The binder, a nanobody, covers a surface of kynurenine formamidase (BNA7) from Scheffersomyces stipitis that is built mostly from loops. One loop mixes glycines with charged residues, another presents a proline beside a phenylalanine, and a helical stretch adds a cluster of aromatic rings.

Target sequence: MSEKIVFYGKEQLQRIRIFNYSESNDKTLIVLHGGGWRDPRNSYNDFEDMANYILEEKKATNINIIGIDYRLSPFIKHPVHLIDVLTAFRYILENYKTGQLSIVGHSVGATLLLEILNYVEIIQTGLEQLETSEPSIEELQTLFDFISKNLTFKTMYFLDGIYDVRALLEEYPSYDFFVKSAFVSTVAIEEASQLSWKQHNEAFKIAVDKYEILHSLEDELLSLNQPKLFAKYLQDRKIECSFRTGNWGEHEQVYRSQAVSEHVLQNM

Starting nanobody: EVQLVESGGGLVQPGGSLRLSCAASGFTFDEWYMTWVRQAPGKGLEWVALISQDGEVTDYVDSVKGRFTISRDNAKKSLYLQMNSLRAEDTAVYYCARWSHWKEMSYFDYRGQGTLVTVSS

In silico complex, binder last:
Amino acid sequence: MSEKIVFYGKEQLQRIRIFNYSESNDKTLIVLHGGGWRDPRNSYNDFEDMANYILEEKKATNINIIGIDYRLSPFIKHPVHLIDVLTAFRYILENYKTGQLSIVGHSVGATLLLEILNYVEIIQTGLEQLETSEPSIEELQTLFDFISKNLTFKTMYFLDGIYDVRALLEEYPSYDFFVKSAFVSTVAIEEASQLSWKQHNEAFKIAVDKYEILHSLEDELLSLNQPKLFAKYLQDRKIECSFRTGNWGEHEQVYRSQAVSEHVLQNM
Amino acid sequence: EVQLVESGGGLVQPGGSLRLSCAASGFTFDEWYMTWVRQAPGKGLEWVALISQDGEVTDYVDSVKGRFTISRDNAKKSLYLQMNSLRAEDTAVYYCARWSHWKEMSYFDYRGQGTLVTVSS
């Protein structure tokens, strides 16, 4: 596996890691870390064990693996994490032949996957709450035009995710400590959560062939309420999804589980 | 084995300046965000400032913006807080702290014993 780091922006965390790459590979797995929007100990390196399992232990062929880092709160606020992720995708698609894309998002990474499905409205509304001049309207439109033309997914894997921030805070009121550092206000939290859940089947901005929901039964930070809410949301919109649980370790161990890595490999 | 030792506190008149220092040991200092928090008499902990691993990004509570500057020296494993234009409301014990993972339900997982800053005529 490679330690290659490439920057898609000016700041240290606006970077990707190329675990491996060949232009002859016809599949690419993107890995997107969590960490409550704020924890610098979470990075694309969270997925080293998954990458090692796929590439070195199973010796899978025809698969690239690329990890995305993004800027963290409180230095930046929603929707800047999502803007960074989309900017990383533009960089990847402009500079690499990826073939068919799949993506794993863990925890907040899964939140960001959900937000990608309605990224235009989520980003526009979030930036209005920030009262910021960057990115410019023109830069944002250029990014949106690129993403709308070029980004599709074979499979999205949602791993021990946060999907409904309002429901999260109702279940775990003490979690507002890290949620508040990622959003400028309670209004911003409510709007981001509502916009993620307003989508109808025909309104998704990004085409996705398969939705895979994974949740460790041993996760000490998140109950099954979150993935059940998301599974029901997809079912109500007649979107087929897979929902799987297992004994895959605690919240910060699940992405190191060989069983999880095997499931990802088998369903790409 | 994580140790954080603050110094530089003292008595100062309103409008004055102090520079706080923190010596860190027992962990890989340059891999962690570092923070200053403070506790005024009879009040809870208040977050004051945060600095990224390489020192390039900083943030402050609104009440100290423009007056306080956080900095670090990774070679010396040291954290600093330059406090200018001090006000009576800045009177507190100041703690050097290591920024936590969100599972800790706190801004930090380790802090020092603190250094007292008193701003008084």

All structures and effects described here were computed, and none was measured in an experiment. Residues are numbered sequentially along each chain, without an antibody numbering scheme.

In the starting model, the binder's CDR1 lay against target P40, R41 and F75, and CDR2 gathered around target P74 and F75. CDR3 ran along target R38 and D39, setting its W102 among target G35, G36, Y175, F178, L221 and H251. Each variant was made from, and compared with, the best one so far, called the working design.

The first design combined W99Y and S100W in CDR3. W99 had rested against target R38 and P74, and S100 had made a backbone hydrogen bond to R38. The pair was predicted to bind far more weakly. No reliable pose emerged, so the new contacts could not be read, and either the smaller ring at 99 or the added bulk at 100 could have been responsible.

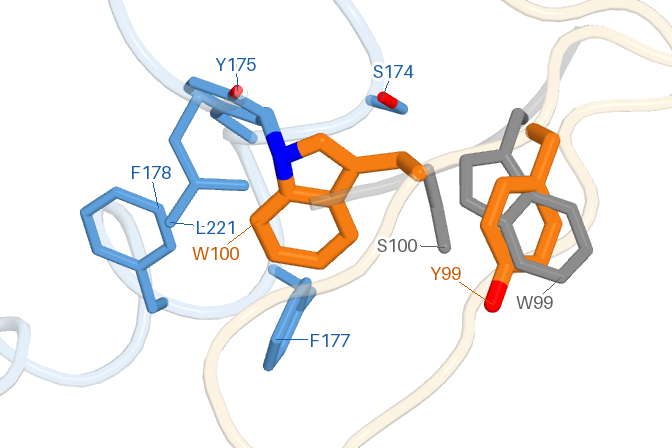
W99Y and S100W with target S174, Y175, F177, F178 and L221, showing old side chains in gray, new ones in orange and target residues in blue. These views use one predicted model apiece and draw its polar contacts as dashes; some don't hold up in repeat predictions, and the text doesn't count them.

Next came Q53Y, at a CDR2 residue that only grazed target P40, together with S100Y at the serine bonded to target R38. The calculation strongly disfavored this design and could not place it with confidence. Both variants had put a large ring at 100, which suggested crowding there, although neither tested it alone.

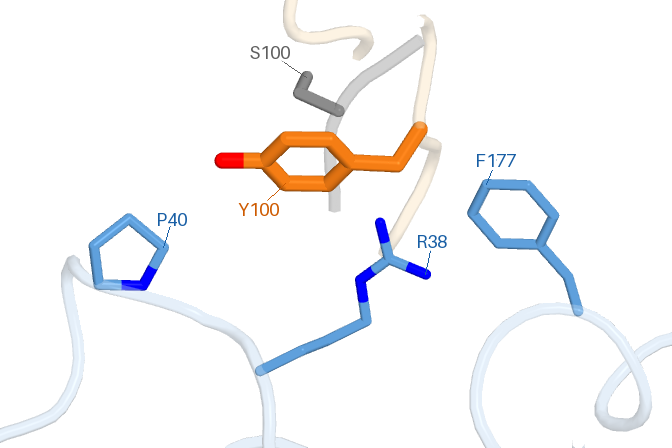
S100Y with target R38, P40 and F177.

K103V shortened a CDR3 lysine that leaned on target L221. The change was predicted to be harmless but brought no advantage, and it was not kept. Valine still touched L221, so a hydrocarbon contact seemed sufficient there. Elsewhere, new hydrogen bonds to target R38 and R41 may have been offset by binder R98 approaching the like charge of R41 and by binder W102 leaving target Y175.

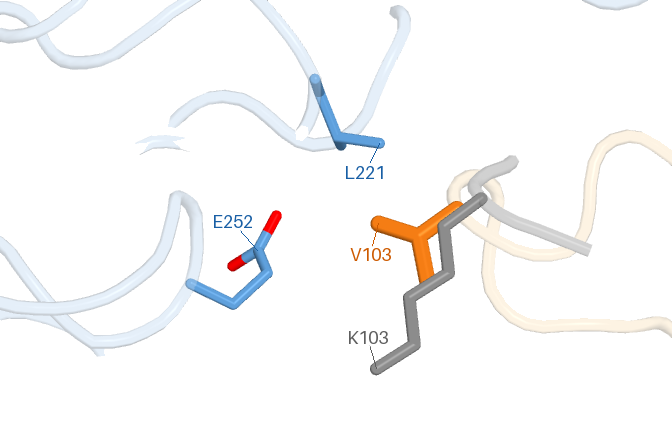
K103V with target L221 and E252.

S100G removed the side chain from the residue bonded to target R38, while M105K replaced a CDR3 methionine lying on target Y175. This pair came out ahead in the prediction and became the working design. Glycine kept the backbone bond and lysine still lay on Y175, so the contacts did not explain the gain. Glycine may let the loop settle more easily, and lysine can rest its long chain on a ring while its charge stays in water, but the two contributions were not separated.

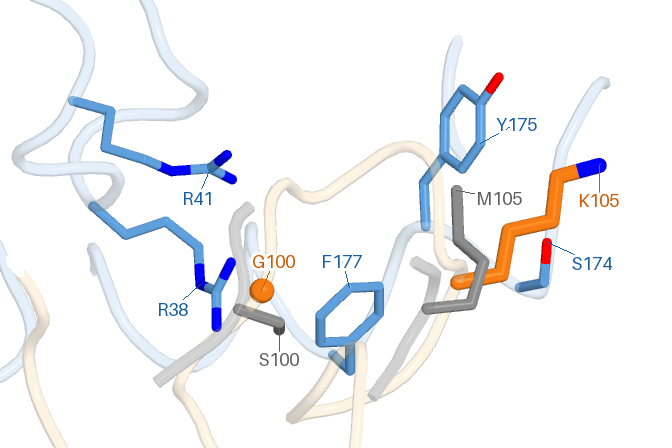
S100G and M105K with target R38, R41, S174, Y175 and F177.

On that background, W99Y was paired with the reversal K105M. W99 had been touching target R38 and hydrogen bonding to its backbone, with K105 on target Y175. Predicted binding was much weaker, and the model found no dependable arrangement for the complex. Since methionine at 105 had been compatible with the starting pose, suspicion fell mainly on tyrosine, which cannot reproduce the shape of an indole or the position of its NH.

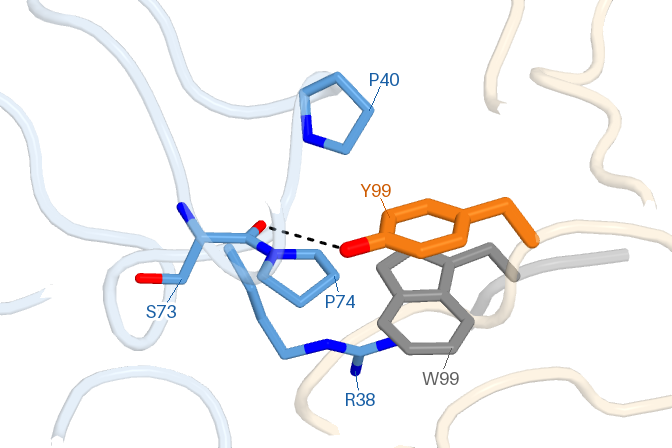
W99Y with target R38, P40, S73 and P74.

D54L in CDR2 and S106V in CDR3 made two peripheral residues hydrophobic. D54 had brushed target Q12, and S106 had brushed target R38 and F177. The design came out behind in the prediction. L54 found no steady partner and V106 hardly reached F177, so the added hydrophobic surface probably went unused. New contacts, including a salt bridge from binder E104 to target R41, apparently did not make up for binder W102 leaving target G35 and G36 and binder K105 leaving target Y175.

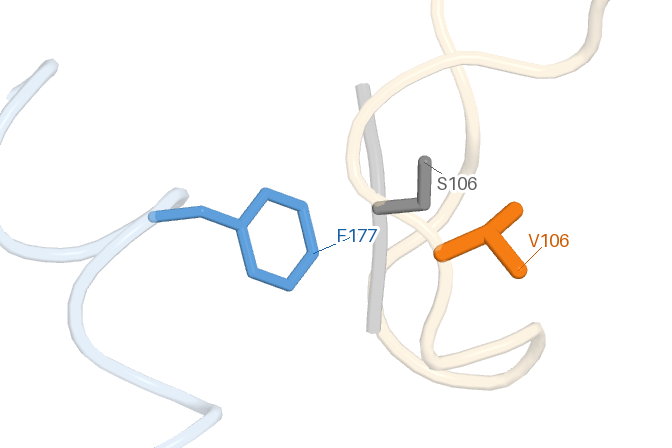
S106V with target F177.

Another design changed the same lightly engaged serine and its neighbor, through S106T and Y107W. In the working design, Y107 made a backbone hydrogen bond to target R38. The pair was predicted to bind far more tightly, and both changes were carried forward. W107 kept that bond and lay against target F177, which T106 only skimmed. Binder W102 gained a backbone bond to target D39, although K105 lost its contact with target Y175. A broad indole against the phenyl ring of F177 is the likeliest explanation, but threonine may also have helped to shape the loop.

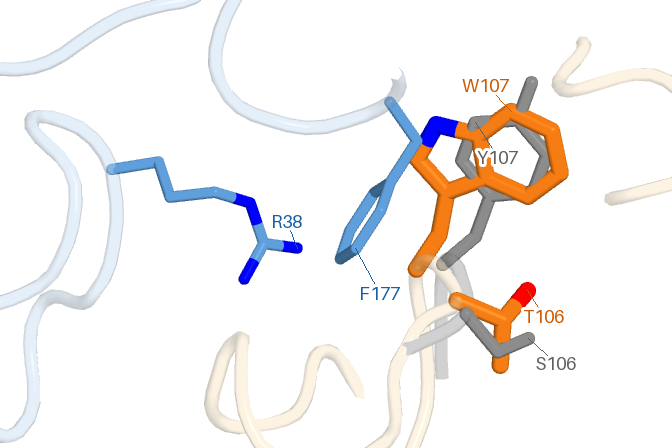
S106T and Y107W with target R38 and F177.

G100L then put a branched side chain on the glycine whose backbone bonded to target R38. On its own, this change was predicted to be very harmful. It left the binder without a trustworthy pose, as had the designs with tryptophan or tyrosine here. The simplest reading is that the main chain must approach R38 closely, leaving room only for something as small as glycine or serine.

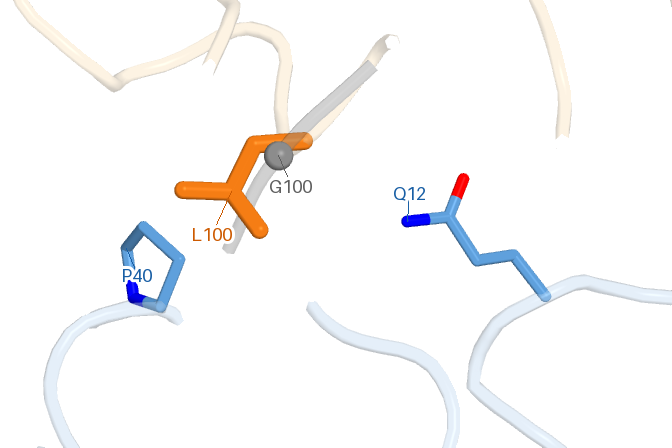
G100L with target Q12 and P40.

In CDR2, V57I added one carbon to a valine resting on target F75. The calculation disfavored it. Isoleucine still met F75 and binder K105 returned to target Y175, so the contacts offered no clear reason. Perhaps the extra carbon sat awkwardly on a side chain already constrained by branching next to the backbone.

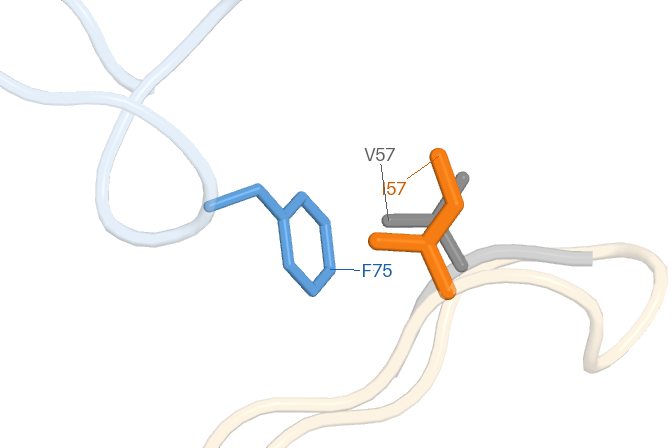
V57I with target F75.

T106N and W107Y altered the two residues beside target F177, where the threonine made only glancing contact and the tryptophan lay on the ring while bonding through its backbone to target R38. This design fell far behind in the prediction, and its placement on the target was uncertain. That fitted a role for the larger ring at 107, though asparagine at 106 could have shared the blame.

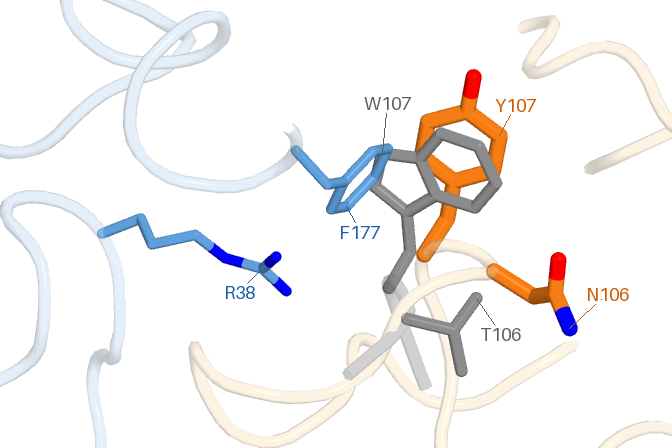
T106N and W107Y with target R38 and F177.

W107Y was also combined with Y33K, replacing both the indole on target F177 and a CDR1 tyrosine that spanned target P40 and F75. Much weaker binding was predicted, again with no convincing pose. Lysine would be a poor substitute for a flat ring between two nonpolar residues, but its cost could not be separated from that of losing the tryptophan.

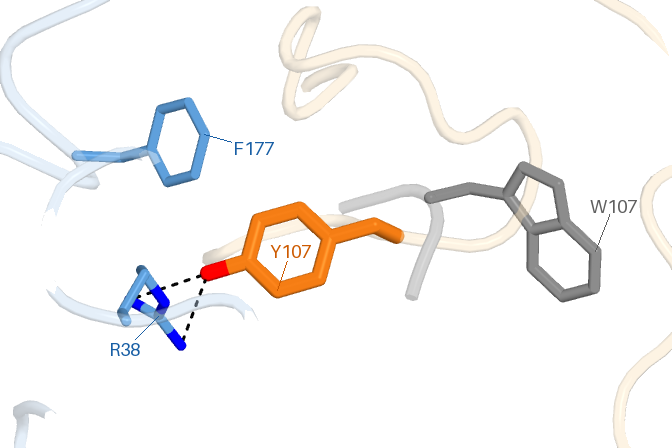
W107Y with target R38 and F177.

V57L exchanged the valine on target F75 for leucine. It was predicted to be helpful and joined the working design. Leucine kept the F75 contact, while binder E31 gained a backbone hydrogen bond to target R41 and binder K105 settled back on target Y175. Isoleucine is the same size and had also restored the K105 contact, so shape probably made the difference: leucine branches farther from the backbone and may meet the ring more comfortably.

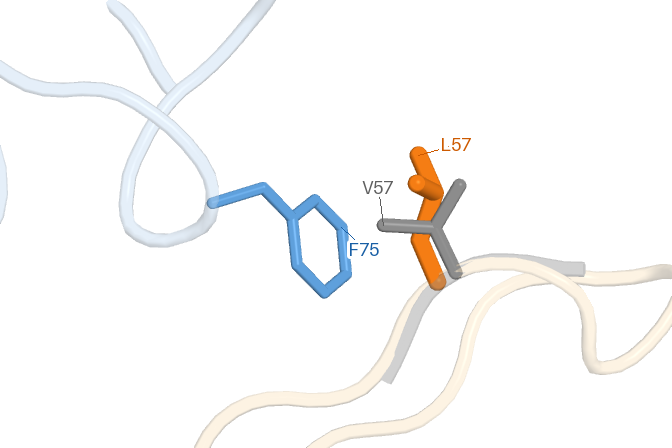
V57L with target F75.

K105I and T106Q followed, changing the lysine on target Y175 and the threonine at the edge of target F177. Together they were strongly disfavored by the calculation. Isoleucine touched target S174 as well as Y175, and glutamine only brushed R38 and F177. Farther away, binder E31 lost its bond to target R41, and binder W47 and D59 lost contact with target P74. The local changes may therefore have tilted the whole nanobody.

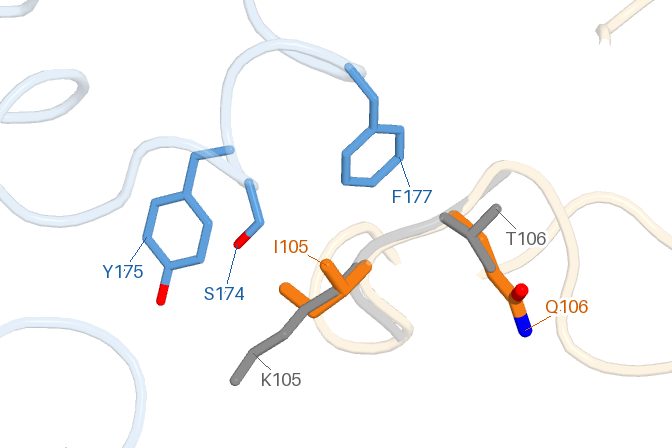
K105I and T106Q with target S174, Y175 and F177.

L50F enlarged a CDR2 leucine seated against target P74 and F75. The variant was predicted to bind far more weakly. Phenylalanine kept both partners, but binder Y33 lost target F75, W47 lost P74, and E31 lost its bond to R41. New contacts from binder D54 and H101 evidently did not compensate. The ring probably acted as a wedge in a patch that leucine already filled.

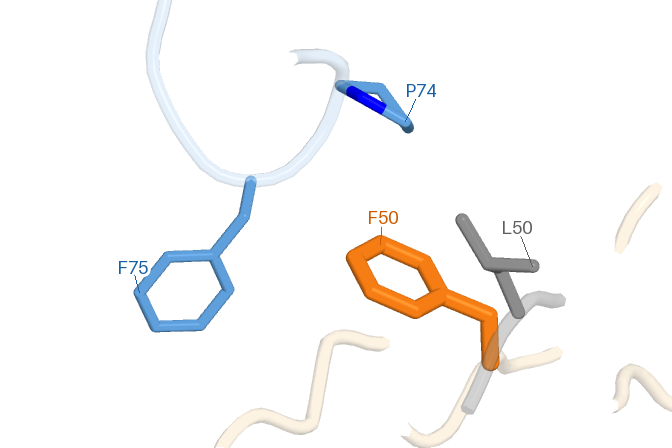
L50F with target P74 and F75.

T58W and K103W placed tryptophans at a CDR2 position that scarcely touched target F75 and at the CDR3 position on target L221. The prediction put this design far behind. W58 remained marginal, while W103 reached target E252 as well as L221. Hydrogen bonds formed to target Q12 and R41, but binder R98 drew near the positive R41, E31 lost its bond there, and W47 and D59 left target P74. The added bulk seems to have shifted the binder, though which tryptophan did so was unclear.

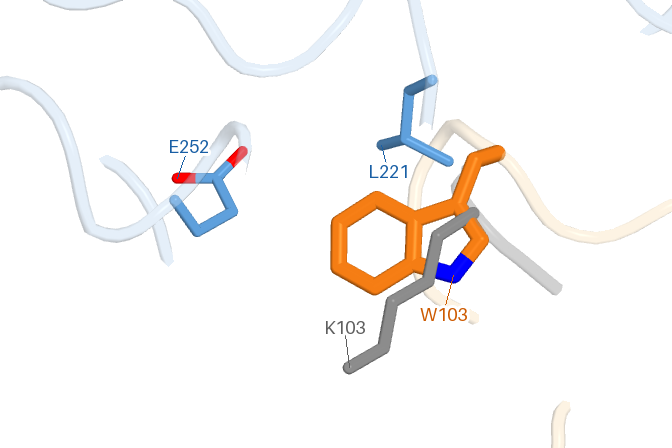
K103W with target L221 and E252.

The best design of the series carried V57L, S100G, M105K, S106T and Y107W. It was predicted to bind far more tightly than the start, with a confidently modelled interface.

Its sequence: EVQLVESGGGLVQPGGSLRLSCAASGFTFDEWYMTWVRQAPGKGLEWVALISQDGELTDYVDSVKGRFTISRDNAKKSLYLQMNSLRAEDTAVYYCARWGHWKEKTWFDYRGQGTLVTVSS

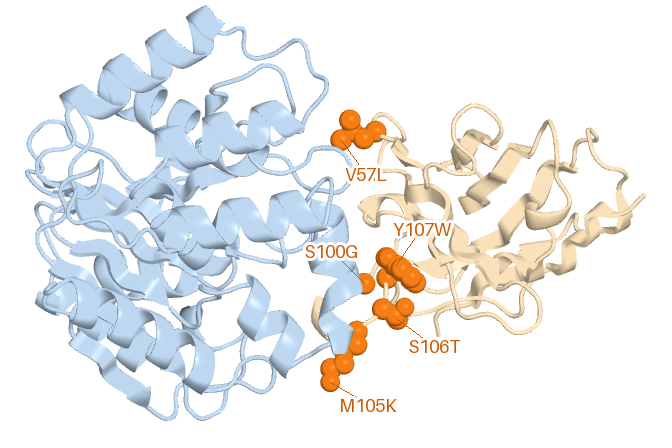
The whole final complex, with the target in pale blue, the binder in pale orange and the side chains that differ from the start as orange spheres.

Against this target, the predictions favored a CDR3 whose backbone hydrogen bonds to target R38 and D39, with a very small residue at binder position 100 and tryptophans around it. Binder W99 lay against target R38, P40 and P74, and W107 against target F177, although each was changed only alongside another residue. Binder W102, never varied, reached from the target's glycines to Y175, F178, L221 and H251. Position 103 accepted lysine or valine against target L221, and the favored combination at 105 and 106 was lysine and threonine.

Around target P74 and F75, the calculation preferred leucines at binder positions 50 and 57, with Y33 retained beside them. It disfavored bulk at 100, phenylalanine at 50 and isoleucine at 57, as well as designs that traded tryptophan for tyrosine at 99 or 107 or added hydrophobic groups at the marginal positions 54 and 58. Extra local contacts did not improve predicted binding when they came with a looser fit on the target's P74 and F75 patch.